# Designing a minibinder for a carrot Glabrous enhancer-binding protein-like domain

An isoleucine on a short strand of the target is the landmark of this site, ringed by aromatic and aliphatic side chains of the starting binder. The target is the Glabrous enhancer-binding protein-like DBD domain-containing protein of Daucus carota subsp. sativus, and the binder has 94 residues. All structures here are computed, and each change in binding reflects how a model rates that variant's interface, not a measurement.

Target sequence: MEVMKSAPIITKVFTQKDEIKLLKSMIRYKSEKSRDATSDLADFTDFVKPLSFPASKTQVGGKIQRLRTKFRNNFKREKHGKKPIGYFNKHQCQLYGLSKKIWATLVQVDSDDEEGVGNDN

Starting binder: SEELKKEARELVKRLKAAYKEFMEKTLAYLGGDYEVKPNSTYEELASLLAYAVSISKSGDPEYEDVYKYLSAYLSRLFSVMSEEEIERIISFVQ

Predicted structure:
């Protein structure tokens, strides 16, 4: 009996497979449409289907934002000589790798310099 | 099950003492990633509390995010409940 795997009244909205498909689709969308997925979120939401559930535009947009934030935190850690959170986990490594393809140049240009003036704390 | 109830009481104490601002930020950040059934019964909330105890004890990093969400969710929930209501939920813990 797997009493620790879940409780009946709580669910994970985007599965691990959904998260990977979302990021891979963002890369493909930019390649095929020559624009970022967030420039037309309604079109991207249709482009990424199917997911494990009928995700709305709002849910997809929110998930993209949360994945970007997770990437930013890991990227900051890596800049300071630390390993990304979850580096031993296959899924987390795949997410980080795909996220780097999407956001690494944006993060390097926009926000990494806020902490680059100081030292490694 | 009395051991689990004791552990649940200890978790409730920690969650009620948690910094409310931090827990609300956590709930907002992770709220799109997890859903809890609306209008949950006290028996269902007891199962959720037991689950939180179980994954907390495991120390398994795979459950870190769901534990953070559950901690924030339950902290908010218990902050508005009477002691009698909380004890009733604990009484259903198995």
């Amino acid at each position: 009996m797997e009493v620790m795997k879940s409780a009946p009244i709580i669910t994970k909205v985007f599965t691990q497979k959904d998260e990977i498909k979302l990021l891979k689709s963002m890369i493909r969308y930019k390649s095929e449409k020559s624009r970022d997925a967030t420039s037309d979120l309604a079109d991207f939401t249709d482009f990424v289907k199917p997911l494990s559930f009928p995700a709305s535009k709002t849910q997809v947009g929110g998930k993209i934002q949360r994945l970007r934030t997770k990437f930013r935190n890991n990227f900051k850690r890596e800049k300071h000589g630390k390993k990304p959170i979850g580096y031993f986990n296959k899924h987390q490594c795949q997410l980080y790798g795909l996220s780097k393809k999407i956001w690494a140049t944006l993060v390097q240009v926009d926000s990494d310099d806020e902490e680059g003036v100081g030292n490694d704390n | 099950s009395e051991e689990l109830k004791k552990e649940a009481r200890e978790l409730v104490k920690r969650l009620k003492a948690a910094y409310k601002e931090f827990m609300e930020k956590t709930l907002a950040y992770l709220g799109g990633d997890y859903e809890v059934k609306p209008n949950s019964t006290y028996e269902e909330l007891a199962s959720l509390l037991a689950y939180a105890v179980s994954i907390s004890k495991s120390g398994d990093p795979e459950y870190e995010d769901v534990y953070k969400y559950l901690s924030a969710y339950l902290s908010r929930l218990f902050s508005v409940m009477s002691e009698e209501e909380i004890e009733r939920i604990i009484s259903f813990v198995q």

That isoleucine is the target's I10. The binder pairs a strand with target residues 9 to 13, lays Y51 along the N-terminal tail, and reaches a basic helix bearing K63, R66 and K70. Each round modifies the current lead, initially the starting binder.

## The strand pairing and the basic helix

Round 1 combines G32Y and L45Y, and predicted binding is much weaker. Binder G32 had a backbone hydrogen bond to target R66, while L45 grazed target I9. The variant cannot be placed reliably, so crowding by either tyrosine is only a guess.

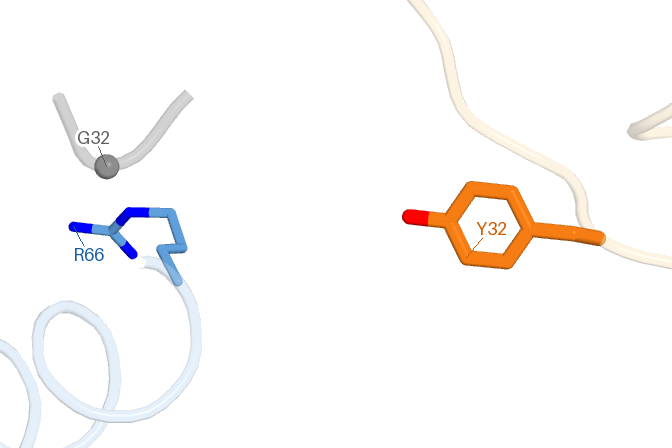
G32Y overlaid on the earlier pose near target R66, with the old side chain gray, the new one orange and target residues blue. Each close-up shows one of several predicted models, with close polar atoms joined by dashes; the text follows the consensus of the predictions, so the two can differ.

In round 2, K20G with E35V is expected to enhance affinity, making this the current lead. Binder position 20 stays clear of the target. V35 loses the glutamate's contact with target V13 but keeps the backbone hydrogen bond to T11, and valine generally suits strands. Binder E62 also gains hydrogen bonds to target Q16 and Q92. Neither replacement is tested alone.

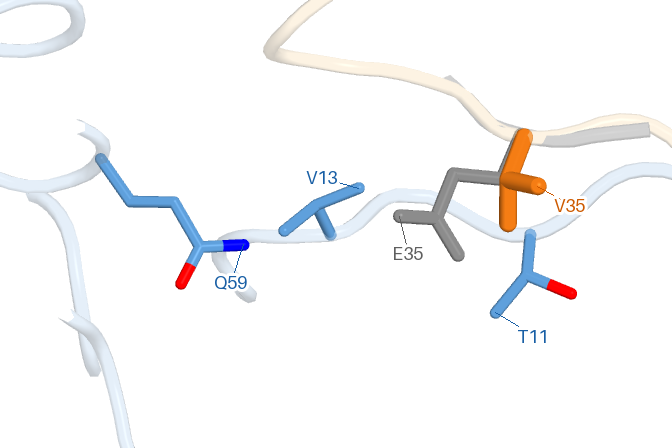
E35V beside target T11, V13 and Q59.

Round 3 brings Y29F and V36I; predicted binding is stronger, and both are carried forward. Binder F29 gives up the tyrosine's hydrogen bond to the target R66 backbone, but still lies against R66 and T69 and adds Q65. Ring packing may therefore matter more than the hydroxyl. I36 meets target I10 as valine did, with a little more hydrophobic bulk.

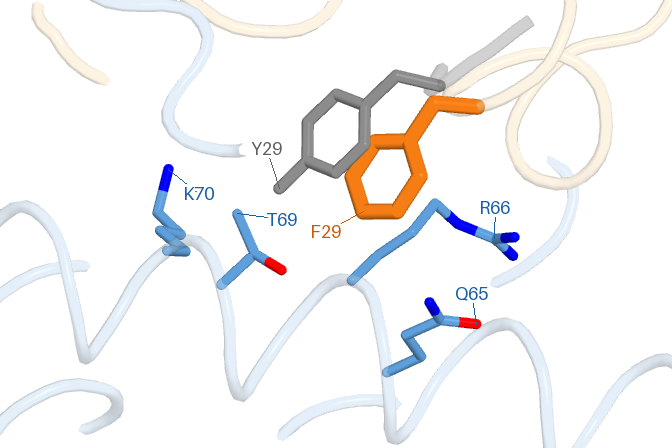
Y29F with target Q65, R66, T69 and K70.

I36A and E62V, in round 4, are expected to reduce affinity sharply. Binder A36 only brushes target I9 and I10, and V62 loses the glutamate's hydrogen bonds to Q16 and Q92 and its contact with H91. The binder shifts, and its Y51 leaves I10. Hydrophobic and polar contacts disappear together, so either loss could be responsible.

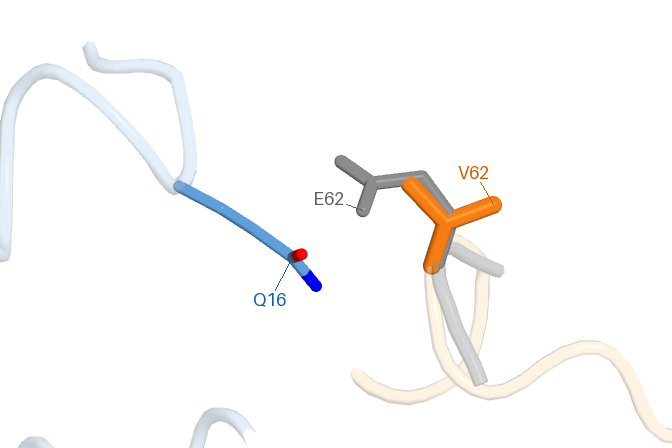
E62V near target Q16, with the old binder overlaid on the new pose.

## The N-terminal tail and the strand behind it

Round 5 tries S47G and S58Y, with predicted binding essentially unchanged. Binder position 47 skims the tail either way. Y58 reaches target M1, which the serine did not, touching it and hydrogen bonding to its backbone. A chain end is probably too mobile to offer much, and the current lead stays.

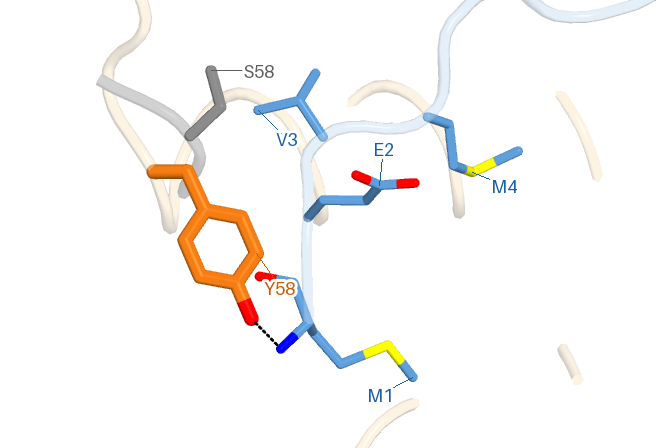
S58Y beside target M1, E2, V3 and M4.

With I36L and K57F in round 6, predicted binding is far weaker. Binder I36 had rested against target I10, whereas K57 had no lasting partner. Leucine branches differently and might fit less well, or phenylalanine might disturb the binder's surface, but there is no dependable model of the complex to tell.

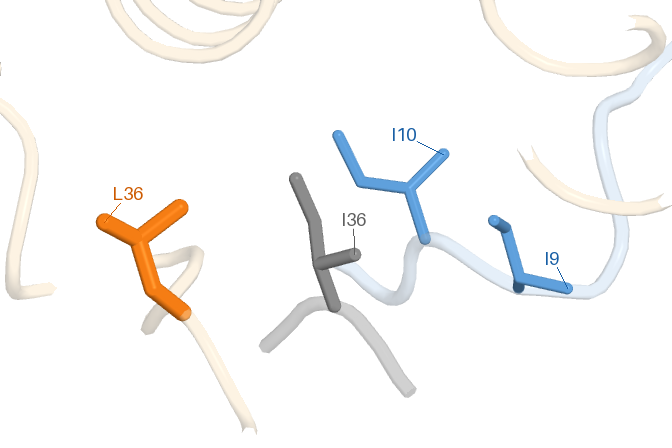
I36L overlaid on the earlier pose beside target I9 and I10.

Round 7 makes the replacements G32W, Y51S, S54V and Y63I, which are expected to reduce affinity greatly. Binder Y51 had covered target K5, S6, A7 and I10, and S54 had met M4; their successors hold neither stretch. In the shifted pose, W32 meets target T58 and Q59, I63 grazes I85 instead of M4, and binder E62 loses Q16. Releasing the tail is one plausible cause.

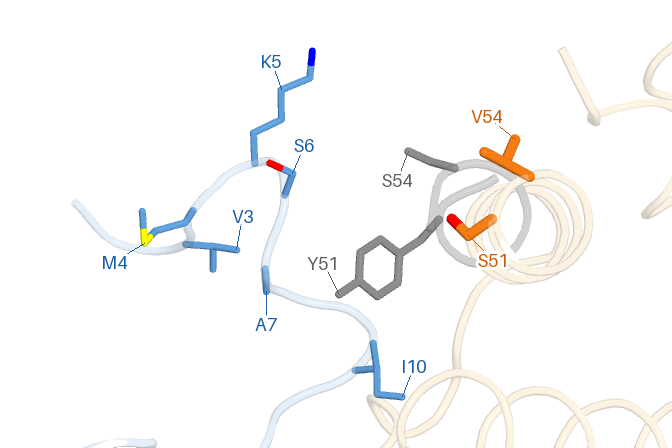
Y51S and S54V with target V3 through A7 and I10.

For round 8's Y34K, S40A, K68I and Y69H, predicted binding is much weaker, and no trustworthy pose emerges. Binder Y34 had lain across target I10 and K12, while the other positions made only glancing contacts. Trading that ring for a positive charge beside K12 is a reasonable suspect, though unproven.

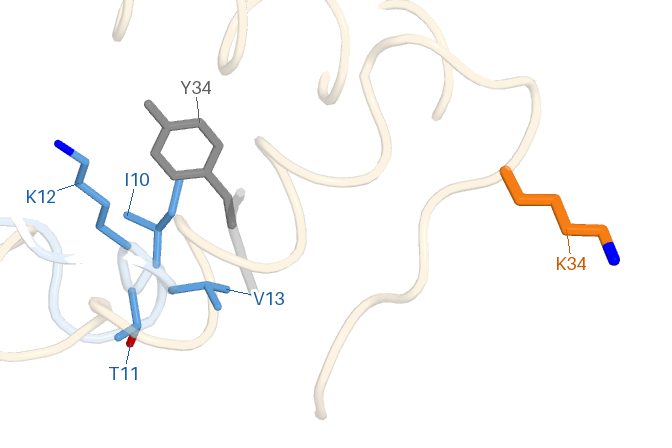
Y34K overlaid on the earlier pose with target I10, T11, K12 and V13.

Y63V and Y67W leave expected affinity about level in round 9. Binder Y63 had only brushed target M4, and neither new residue engages the target. Binder Y51 lets go of K5, S6 and A7, while G32 regains its hydrogen bond to target R66. Those tail contacts thus seem negotiable, which tempers the reading of round 7. Neither replacement is kept.

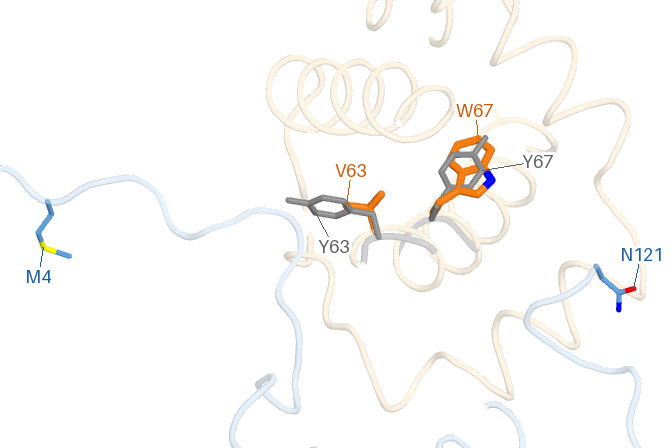
Y63V and Y67W with target M4 and N121.

## The polar rim

Round 10 pairs V35N with E62N, and predicted binding hardly moves, so the current lead stands. Binder N35 preserves the bond to target T11, as a backbone interaction allows. N62 trades Q16, H91 and Q92 for contact with N89, and binder G32 bonds to target R66. The glutamate's hydrogen bonds look dispensable here, hinting that I36A contributed in round 4.

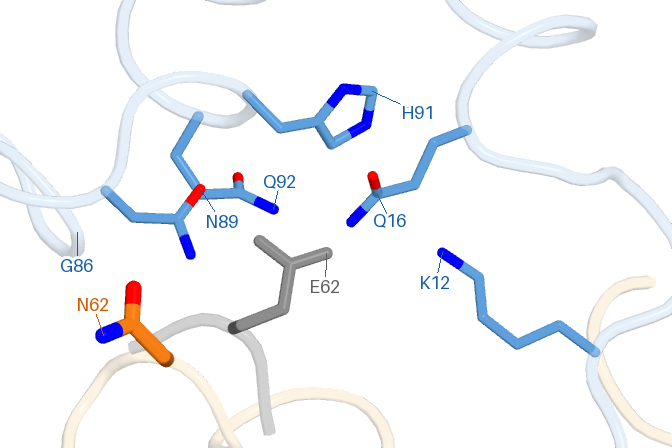
E62N among target K12, Q16, N89, H91 and Q92.

Predicted binding is weaker with round 11's D33E, S54D, K57R and E62R. The longer binder E33 retains the aspartate's links to target V13, K63 and R66 and adds a salt bridge to K12, but approaches the like-charged E19. D54 loses target M4, R57 finds no partner, and R62 abandons Q16 and Q92 to graze N89. Repulsion and lost contacts may outweigh the extra bridge.

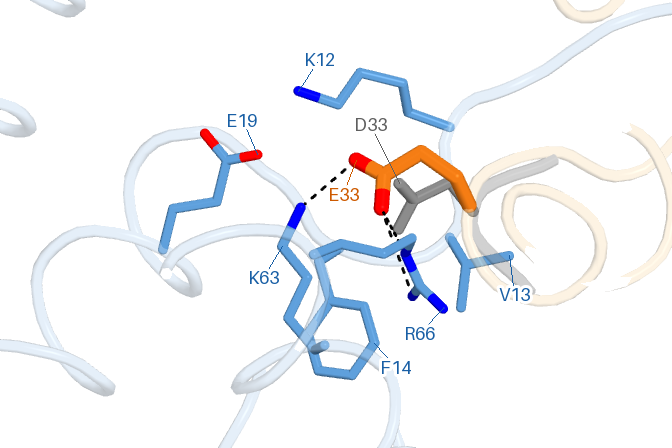
D33E with target K12, V13, E19, K63 and R66.

In round 12, T26N and E64I are expected to leave affinity much as it is, and are not adopted. Binder position 26 remains off the interface. I64 touches target I85 more lightly than the glutamate did, so a hydrophobic neighbor alone does not ensure closer packing.

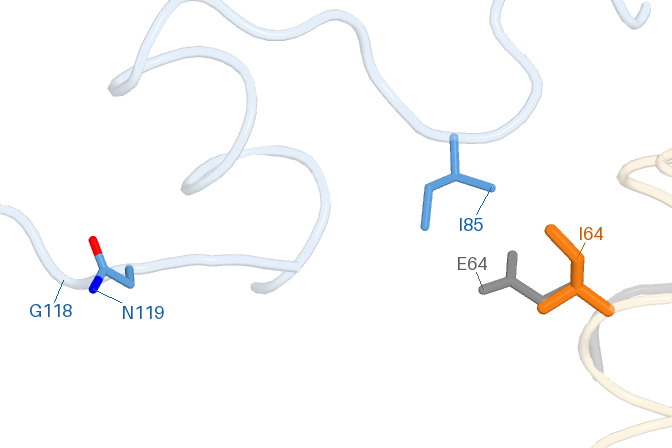
E64I near target I85, G118 and N119.

Round 13 introduces M23Q, K57Y, S58D and P61H, and predicted binding is far weaker. Only binder position 61 touches the target, its contact with G86 loosening. Yet the pose moves, separating binder F29 from target Q65 and Y51 from K5 and A7. Local contacts do not explain this; an effect on the binder's own fold is possible.

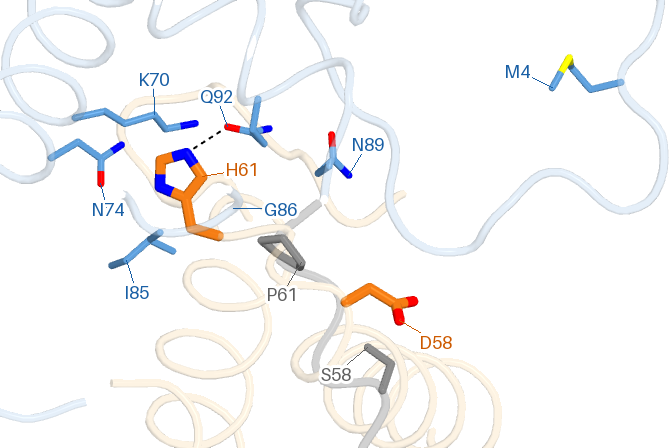
P61H and S58D with target M4, I85, G86, N89 and Q92.

L30M plus E64R, in round 14, brings no appreciable change in predicted binding and is set aside. Binder M30 skims target R66 as leucine did, and R64 keeps contact with I85 despite the reversed charge. Binder P61 gains target Q92 and E62 bridges to K12, while F29 loses Q65. Position 64 appears tolerant.

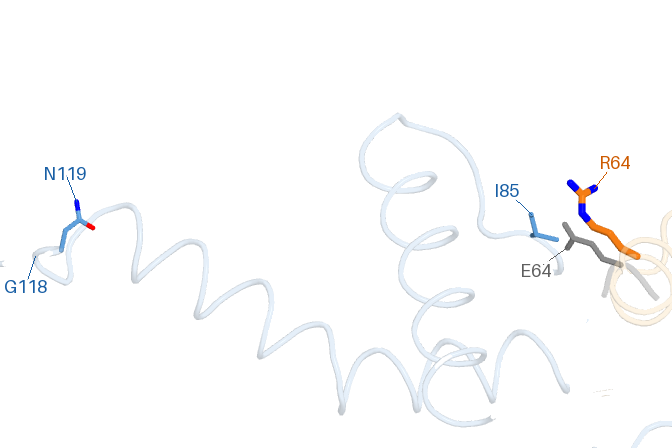
E64R near target I85, G118 and N119.

## Around I10 and the end of the strand

Round 15 combines I36M, P61L, V66E and V80T, is expected to enhance affinity, and becomes the current lead. Binder M36 spans target I9 as well as I10, perhaps helped by its flexibility. E66 sits against I10, which valine only grazed, presumably through its methylene groups. L61 leaves target G86 to brush R77, I85 and Q92, and T80 makes no contact. Binder D33 also nestles against target K63, and E62 bridges to K12. The credit cannot be divided.

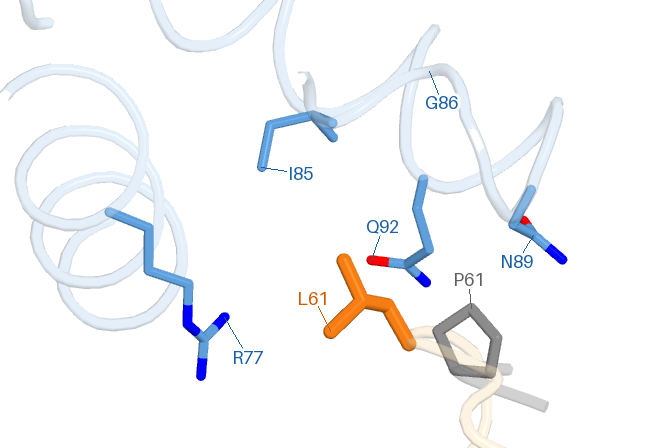
P61L with target R77, I85, G86, N89 and Q92.

Round 16's K57L and E66D are expected to reduce affinity severely, and the complex cannot be modelled with confidence. Aspartate at binder position 66 keeps the charge but may bring it too close to target I10. However, binder K57, despite lacking target contacts, is replaced in rounds 6, 11, 13 and 16, all with weaker predicted binding, so it could matter indirectly.

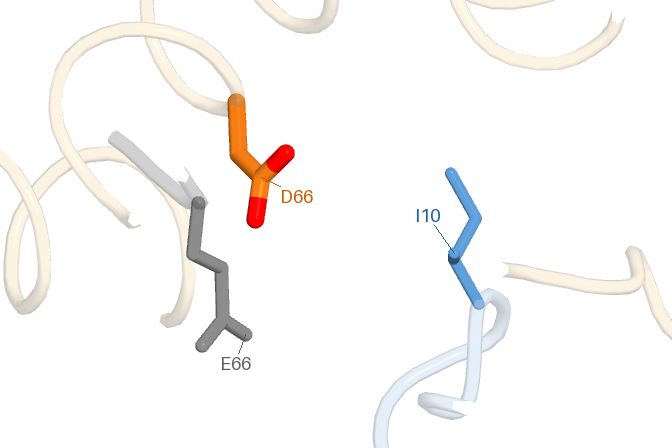
E66D overlaid on the earlier pose beside target I10.

With L30V and D33T in round 17, predicted binding is much weaker and the pose is undetermined. Binder L30 had only skimmed target R66, whereas D33 bonded to the V13 backbone and formed salt bridges with K63 and R66. Threonine cannot supply that charge, which is the likelier explanation, though not isolated.

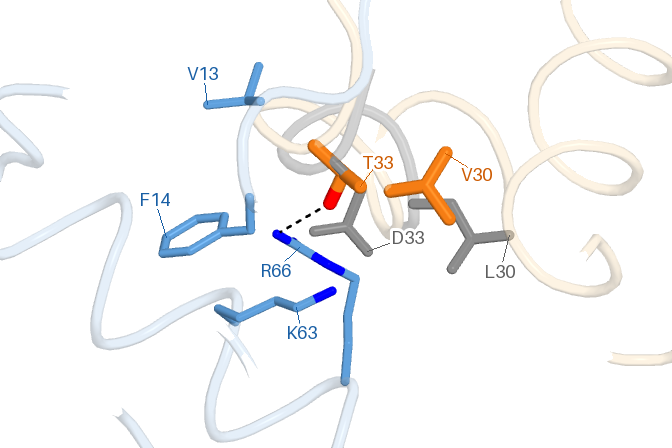
D33T and L30V overlaid on the earlier pose with target V13, F14, K63 and R66.

## What the target asks of a binder

The best design is that of round 15, with a confidently modelled interface and much stronger predicted binding than the start. It carries K20G, Y29F, E35V, V36M, P61L, V66E and V80T.

Final binder: SEELKKEARELVKRLKAAYGEFMEKTLAFLGGDYVMKPNSTYEELASLLAYAVSISKSGDLEYEDEYKYLSAYLSRLFSTMSEEEIERIISFVQ

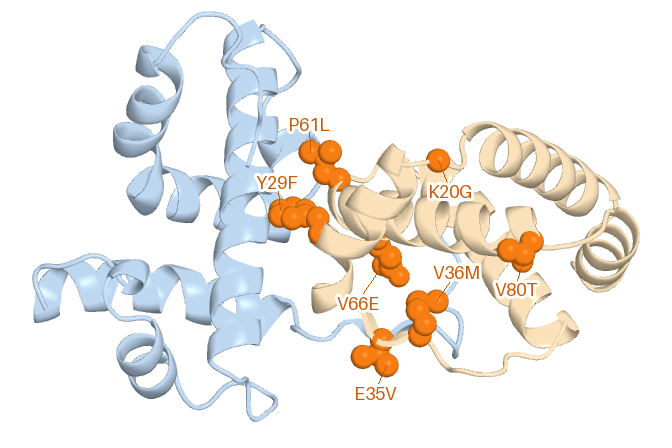
The final complex, with the target pale blue, the binder pale orange and side chains differing from the start as orange spheres.

The predictions favor backbone pairing from binder positions 33, 35 and 37 to target V13, T11 and I9. Target I10 is enclosed by binder Y34, M36, L48, E66 and L70, with methionine or isoleucine preferred at 36. The basic helix suits an aromatic ring at binder 29 and acids at 33 and 65, while binder Y51 and S54 hold the tail. Binder E62 links target K12, Q16 and Q92, although asparagine is tolerated there, and positions 35 and 64 accept varied chemistry.

The predictions disfavor variants with bulky rings at binder 32, alanine or leucine at 36, lysine at 34, serine at 51, threonine at 33, aspartate at 66, or a replaced K57. Each appears only alongside other replacements, so these are cautions rather than established causes.